How a small protein grips a bacterial domain: a guided walk through its substitutions

The target is a UPF0033 domain-containing protein from Bacteria, and the sequence used here may be only one domain of it. Every structure and every outcome below is computed, not measured: a model's score for the interface stands in for a binding experiment.

Target sequence: MQLNSLKYDRFLDLRGLECPLPVVNAREEIGEMDVGGILKVYATDHGSLKNFQGWAQAAKNIVLIAQGVDSNDGIVFYTHYILKIQQPTGTAPRK

The site combines two kinds of surface. Target strands supply a largely greasy patch, including Ile38, Ile62, Val63, Ile65 and Leu83, with Ile85 in a loop beside it. Around this lie more polar loops, with Asn4, Lys7, Asp9, Asp34 and Lys60 among their residues.

The binder is a 90-residue minibinder. Its first helix lies along the target's Val35, Gly36 and Lys7, a loop rich in proline crosses Ile65 and Val63, and its second helix covers Val63 and Ile85. It is the first incumbent, the design that each step must beat.

Starting binder sequence: GEEEEEEEEIERLKRIIRRLFENVDSPALKPPFAYLAEELSSLLRGMSSEERSAARAFLREAAERAERFPPGSSRYRALRDILAELLARQ

The two are predicted to dock like this:
């Protein structure tokens, strides 16, 4: 992708997982983050590009602010950056 | 909790805008700007009129800072356009 990456608050390495698992894990992590938080995700499943796009279109609490593709030692992987923009109503954590 | 969860929508907006500016120098930042403007406008509409007034002041200040960005940078221009769009929708 680009030489620079975005600043982020949390990182999930989800390479090796098949769709929809990268989105499932990312959604759980976003749920625990503050509004304004940025989550960086690695995935190797090519389907994650559209899966993350579809999630961002449906979810309303996030924005997909960057996606990239790169390779390391011939292995293609994808990077997704997700910004949390809303708390769902009634999201106070249970104790 | 018992706290009035109106953690002010303005504070959420401020954090989002600050995060975007923190990344403005990165070529990787490519948000869907029209969608982001729409979502942020929705936050503004959910505010009380007192909060919206404070939010406009914050957005004007942010837009003034953004004027110092190089005018030829599409990434910086997109952020300036988002701020201008939000202010125009008030």

Sort this substitution into one of three bins, stronger binder, weaker binder or no change: glycine in place of Tyr35. Tyr35 sits on the binder's second helix, where its ring packs against the target's Val63.

Result: Weaker binder, by prediction, so the incumbent stays. Gly35 has no steady contact with the target. Nearby, the binder's Phe33 gains Ile65 and Leu36 gains Ile85, but Pro31 loses Ile65. The likely reason is that glycine has no side chain to cover the greasy surface.

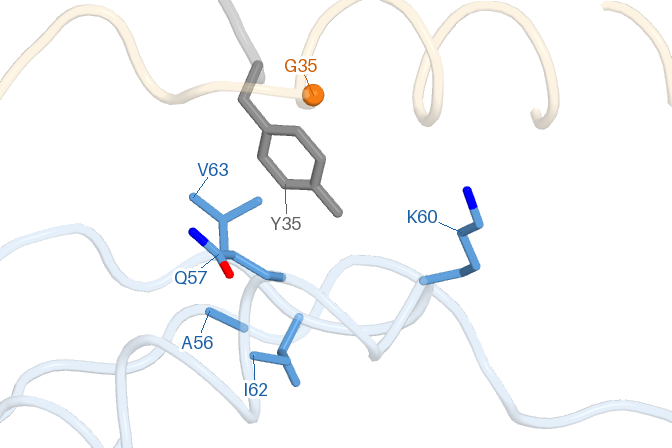
Glycine in place of Tyr35, old side chain gray and new residue orange, with the target's Ala56, Gln57, Lys60, Ile62 and Val63 in blue. The close-ups each come from a single predicted structure, whose polar contacts are dashed; the description keeps to bonds found in a majority of the models.

Would ordering asparagine in place of Lys30 give a better binder than the incumbent? Lys30 is in the binder's loop, and its backbone hydrogen-bonds to the backbone of the target's Ile65.

Result: Yes, a better binder is predicted, and Asn30 is carried forward. The backbone hydrogen bond to Ile65 remains, and no other contact changes. The contacts therefore don't explain the gain.

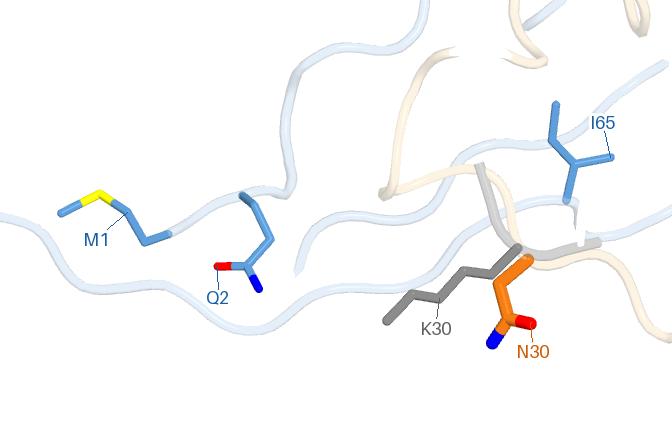
Asparagine in place of Lys30, near the target's Met1, Gln2 and Ile65.

Does a pair of substitutions, methionine in place of Asn30 and arginine in place of Glu39, reduce the binder's affinity for the target? Asn30 holds the backbone bond to Ile65. Glu39, on the second helix, packs on the target's Lys60, Val63 and Ile85.

Result: Yes, predicted affinity falls by a large margin, and the incumbent stays. Arg39 keeps Val63 and Ile85, and its side chain hydrogen-bonds to the backbone of Ala56, Gln57 and Ala59. Met30, however, hardly meets Ile65, and the backbone bond is gone. That loss may be part of the cause, but the two substitutions came together and can't be judged separately.

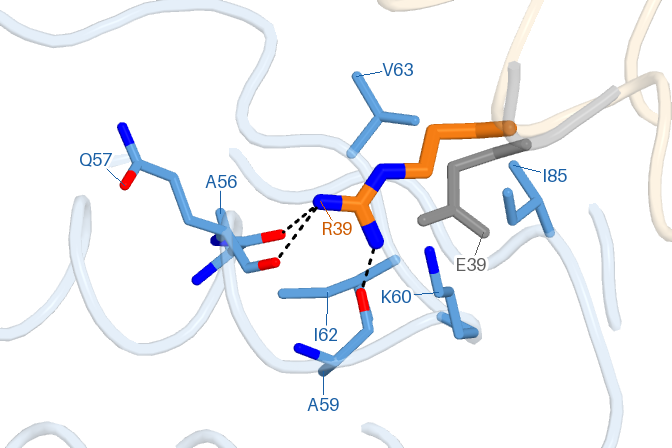
Arginine in place of Glu39, with the target's Ala56, Gln57, Ala59, Lys60, Ile62, Val63 and Ile85.

Is the binder worse than the incumbent with glycine in place of Ser48? Ser48 lies in a loop beyond the second helix and has no steady contact with the target.

Result: Yes, it is predicted to bind worse, and the incumbent stays. Gly48 doesn't touch the target either, and the binder's Pro32 even gains Val63. The contacts give no explanation; perhaps glycine, being more flexible, loosens the binder itself.

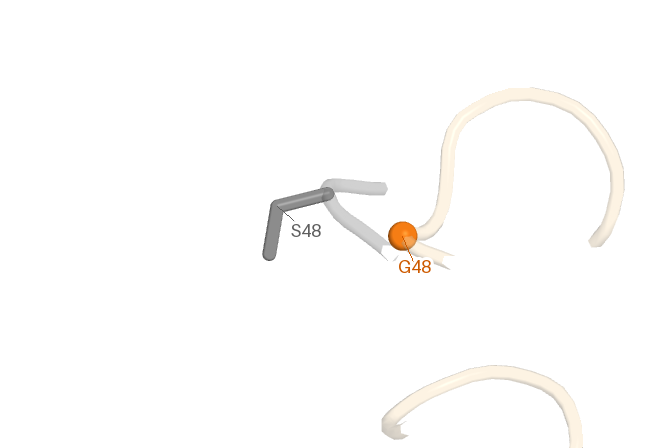
Glycine in place of Ser48, with no target residue close enough to be drawn.

Stronger, weaker or no change: proline in place of Asn23? Asn23 is on the first helix. It packs on the target's Leu6, and its side chain hydrogen-bonds to the backbone of Lys7.

Result: Much weaker, by prediction, and the incumbent stays. The model finds no placement for this variant that it trusts, so there are no new contacts to read. Proline fits poorly within a helix and can't replace asparagine's side-chain hydrogen bond, which probably explains the drop.

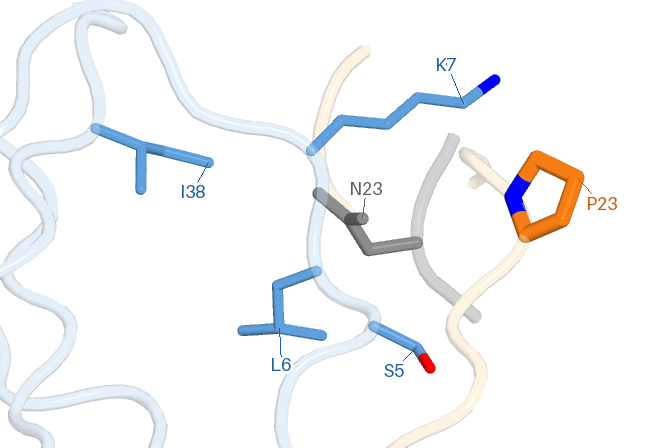
Proline in place of Asn23, laid onto the earlier design's pose, with the target's Ser5, Leu6, Lys7 and Ile38.

Would ordering aspartate in place of Pro31 give a better binder? Pro31 is in the binder's loop, packed against the target's Ile65.

Result: No, a far worse binder is predicted, and the incumbent stays. Again the model can't settle on a reliable arrangement. A likely reason is that aspartate brings a negative charge to a greasy spot that offers it no partner.

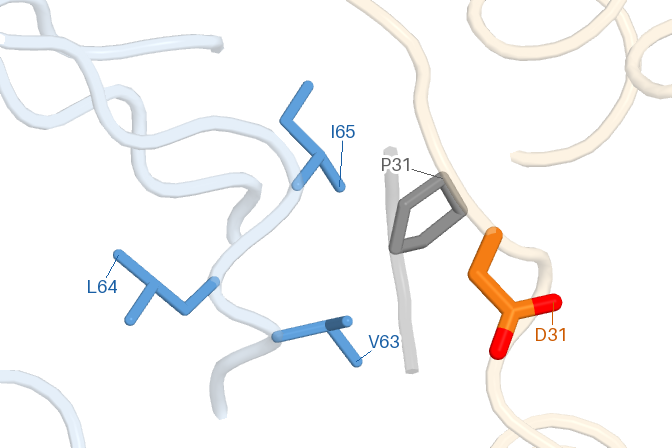
Aspartate in place of Pro31, laid onto the earlier design's pose, with the target's Val63, Leu64 and Ile65.

Does affinity drop with lysine in place of Tyr35 and valine in place of Glu39, made together? In the incumbent, Tyr35 packs on the target's Gln57, while Glu39 packs on Lys60, Val63 and Ile85.

Result: No, affinity is predicted to increase, and both substitutions are carried forward. Lys35 packs on Val63, and its side chain hydrogen-bonds to the backbone of Ala56, Ala59 and Ile62. Val39 packs on Ile85. Elsewhere, the binder's Asn23 gains Lys7 and Pro32 gains Val63, while Leu29 loses Leu6. A greasy valine plausibly suits Ile85 better than a charged glutamate, but this step can't divide the credit.

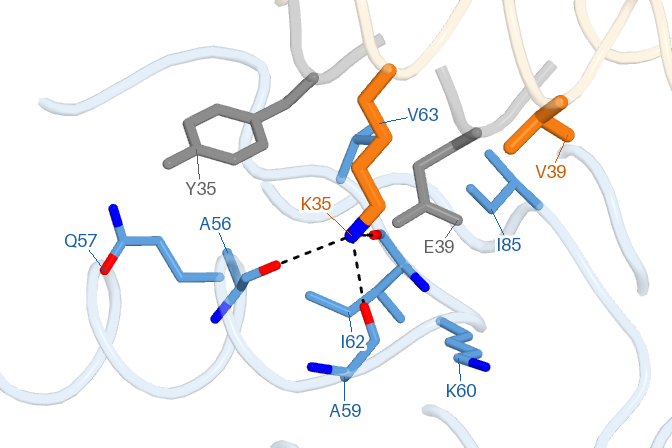
Lysine in place of Tyr35 and valine in place of Glu39, with the target's Ala56, Gln57, Ala59, Lys60, Ile62, Val63 and Ile85.

Is the binder worse than the incumbent with lysine in place of Arg15 and valine in place of Ile16? Both positions are on the first helix. Arg15 packs on the target's Gly36, and its side chain hydrogen-bonds to the backbone of Val35. Ile16 packs on Val35 and Ile85.

Result: Yes, it is predicted to bind far worse, and the incumbent stays. Lys15 has only a faint contact with Val35, and Val16 keeps Ile85 but not Val35. The binder's Ser26 also loses its hydrogen bond to the backbone of Ser5, though Leu20 gains Leu83. The weakened hold on Val35 is a likely factor, with the two substitutions' shares unknown.

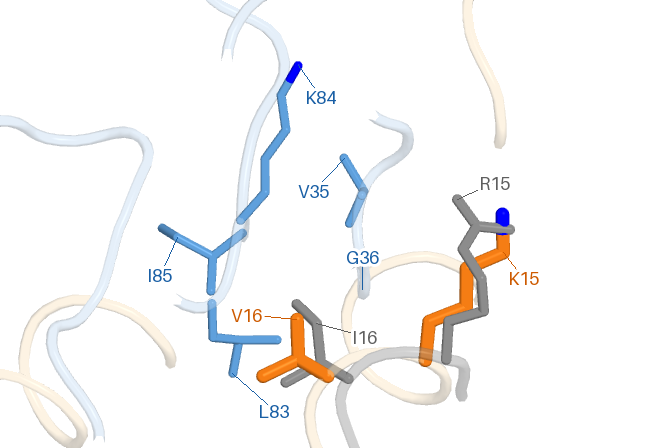
Lysine in place of Arg15 and valine in place of Ile16, with the target's Val35, Gly36, Leu83, Lys84 and Ile85.

Which bin suits asparagine in place of Arg19: stronger, weaker or no change? Arg19, on the first helix, forms a salt bridge with the target's Asp9. It also packs on Gly36, and its side chain hydrogen-bonds to that residue's backbone.

Result: Stronger binder, by prediction, and Asn19 is carried forward. It hydrogen-bonds to Asp9 and to the backbone of Gly36, and packs on Ile38. Meanwhile, the binder's Ile16 loses Ile85 and Leu36 loses Val63. Perhaps the smaller, uncharged side chain meets the same polar partners while sitting more easily beside Ile38.

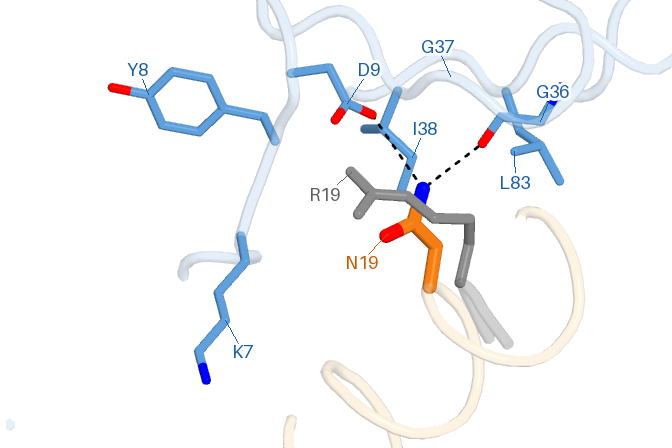
Asparagine in place of Arg19, with the target's Lys7, Tyr8, Asp9, Gly36, Gly37, Ile38 and Leu83.

Would ordering tryptophan in place of Asn23 give a better binder? Asn23 now packs on the target's Leu6 and Lys7, and its side chain still hydrogen-bonds to the backbone of Lys7.

Result: No, a far worse binder is predicted, and the incumbent stays. The model has no trustworthy placement for it. Tryptophan is much larger than asparagine, so it probably doesn't fit the space.

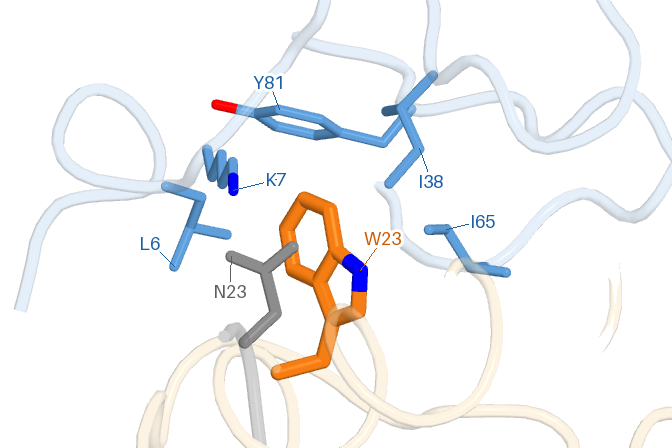
Tryptophan in place of Asn23, with the target's Leu6, Lys7, Ile38, Ile65 and Tyr81.

Does tyrosine in place of Lys35 lower the affinity? Lys35 packs on the target's Val63 and Ile85, and its side chain hydrogen-bonds to the backbone of Ala59.

Result: No, predicted affinity holds about steady, and the incumbent stays. Tyr35 keeps Val63 and Ile85 but not the hydrogen bond. The binder's Glu22 gains a salt bridge with Lys7, while Ala28 loses Asn4. Both side chains are long enough to cover the greasy surface, which may be what counts here.

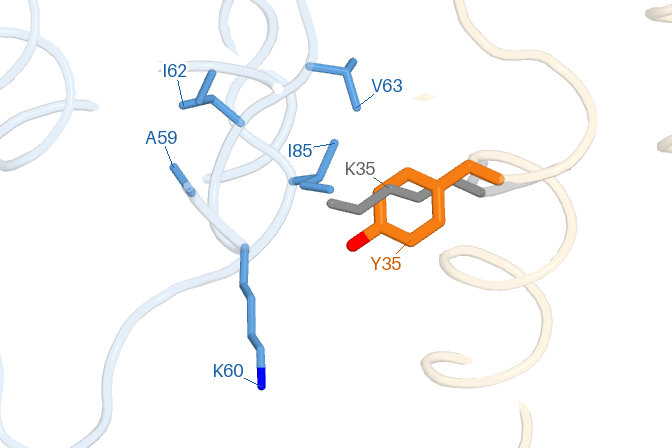
Tyrosine in place of Lys35, with the target's Ala59, Lys60, Ile62, Val63 and Ile85.

Is the binder worse than the incumbent with glutamine in place of Glu4? Glu4 is in the loop before the first helix, in a salt bridge with the target's Arg94.

Result: No, it is predicted to bind about the same, and the incumbent stays. Gln4 has no charge and no steady contact, so the salt bridge seems to add little.

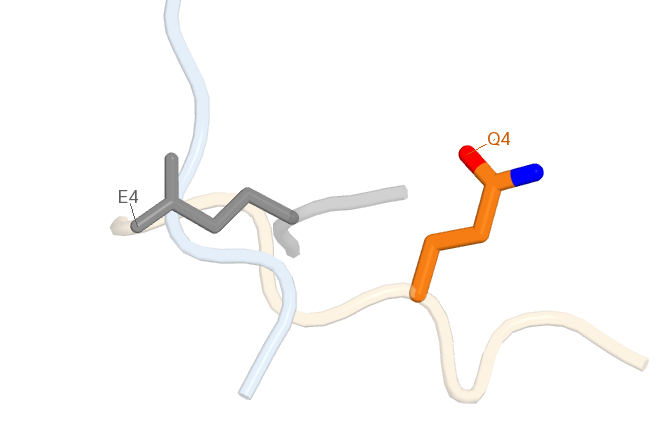
Glutamine in place of Glu4, with the old binder laid onto the new pose and no target residue close enough to be drawn.

Stronger, weaker or no change: arginine in place of Glu4 together with aspartate in place of Glu22? Glu4 pairs with Arg94, and Glu22, on the first helix, packs on the target's Lys7.

Result: No real change is predicted, and the incumbent stays. Arg4 forms a salt bridge with Asp34 instead, as its reversed charge allows, while the shorter Asp22 hardly reaches Lys7.

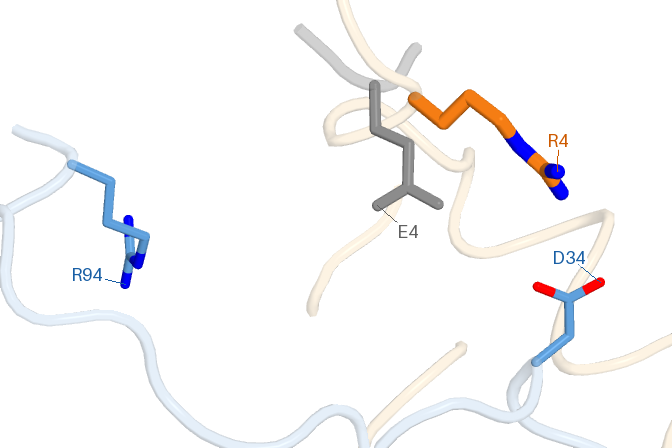
Arginine in place of Glu4, with the target's Asp34 and Arg94.

Would ordering histidine in place of Arg15 give a better binder? Arg15 packs on the target's Gly36, and its side chain hydrogen-bonds to the backbone of Val35.

Result: No, an equivalent binder is predicted, and the incumbent stays. His15 keeps both contacts, which probably explains the tie, and the binder's Glu22 gains a salt bridge with Lys7.

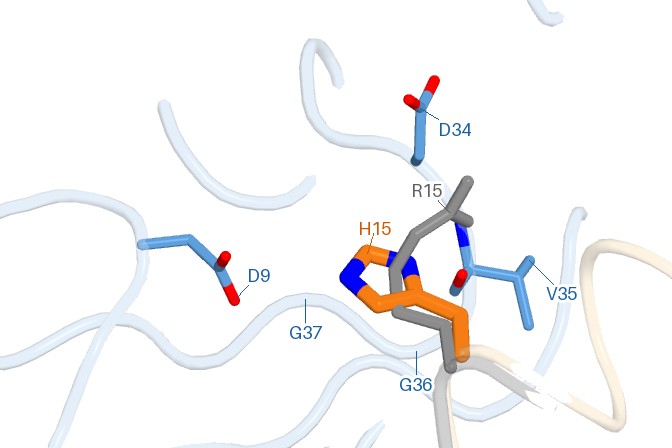
Histidine in place of Arg15, with the target's Asp9, Asp34, Val35, Gly36 and Gly37.

Does glutamate in place of Leu36 reduce affinity? Leu36, on the second helix, makes only light contact with the target's Val63, Leu83 and Ile85.

Result: Yes, predicted affinity falls sharply, and the incumbent stays. The model can't place this variant with confidence. Glutamate would put a negative charge among greasy residues, a likely reason for the loss.

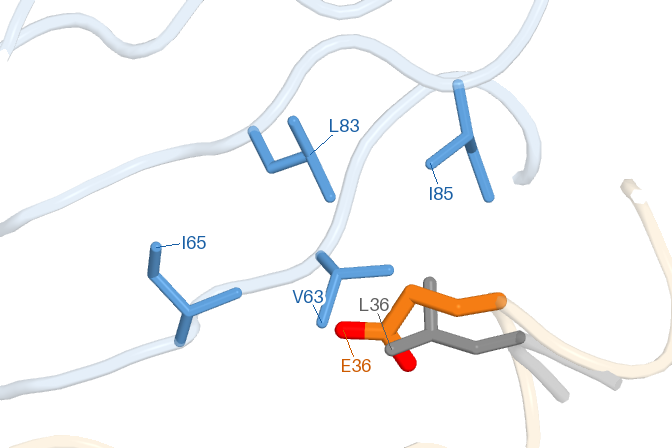
Glutamate in place of Leu36, with the target's Val63, Ile65, Leu83 and Ile85.

Is the binder worse than the incumbent with asparagine in place of Arg12? Arg12, on the first helix, packs on the target's Val35.

Result: No, it is predicted to bind about the same, and the incumbent stays. Asn12 still packs on Val35. Glu22 gains a salt bridge with Lys7, while Arg15 loses Gly36. Arginine's extra length and charge seem to matter little here.

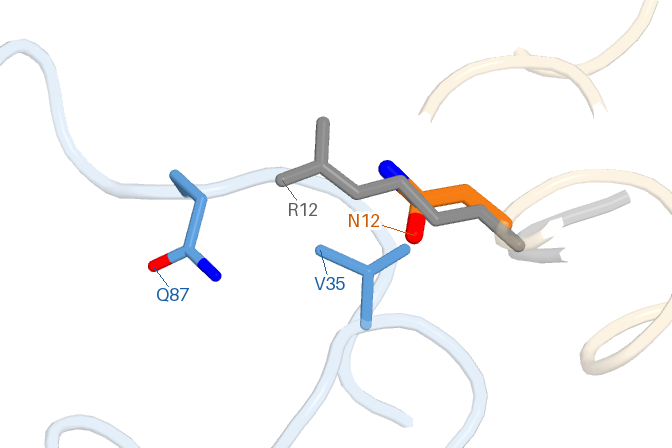
Asparagine in place of Arg12, with the target's Val35 and Gln87.

The overall best is therefore the incumbent carrying Asn19, Asn30, Lys35 and Val39, which is predicted to bind far better than the starting design.

Best binder sequence: GEEEEEEEEIERLKRIIRNLFENVDSPALNPPFAKLAEVLSSLLRGMSSEERSAARAFLREAAERAERFPPGSSRYRALRDILAELLARQ

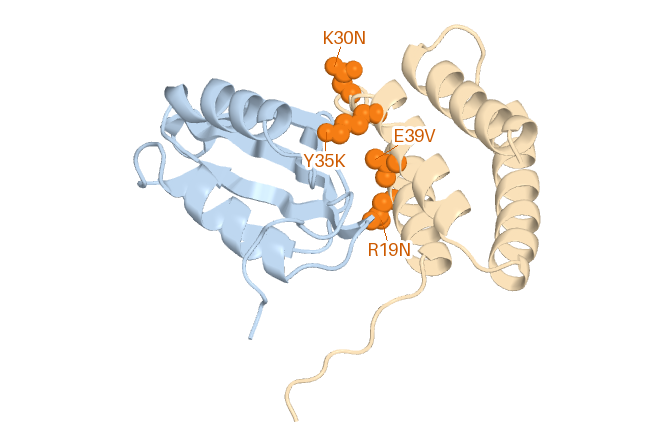
The whole complex, target pale blue and binder pale orange, with the side chains that differ from the start as orange spheres.

What does this target want from a binder? The predictions favor a greasy center with polar contacts around it. Over Ile65, Val63 and Ile85, they favor keeping Pro31 and Leu36 uncharged, and a side chain with some reach at position 35, where lysine and tyrosine do equally well and glycine does worse. Valine at 39 looks suitable, though it was only tried alongside Lys35. On the first helix, they favor asparagine at 19, facing Asp9 and Gly36, and asparagine at 23, where both proline and tryptophan fare far worse. Position 15 should keep its hold on Val35, as arginine and histidine do; lysine lost it, but in a pair. Asparagine at 30 is favored over lysine, for reasons the contacts don't show. Positions 4 and 12 tolerate change, so they are poor places to look for gains. Above all, avoid negative charge against the greasy strands, and don't overlook residues far from the target, since Ser48 matters without touching it.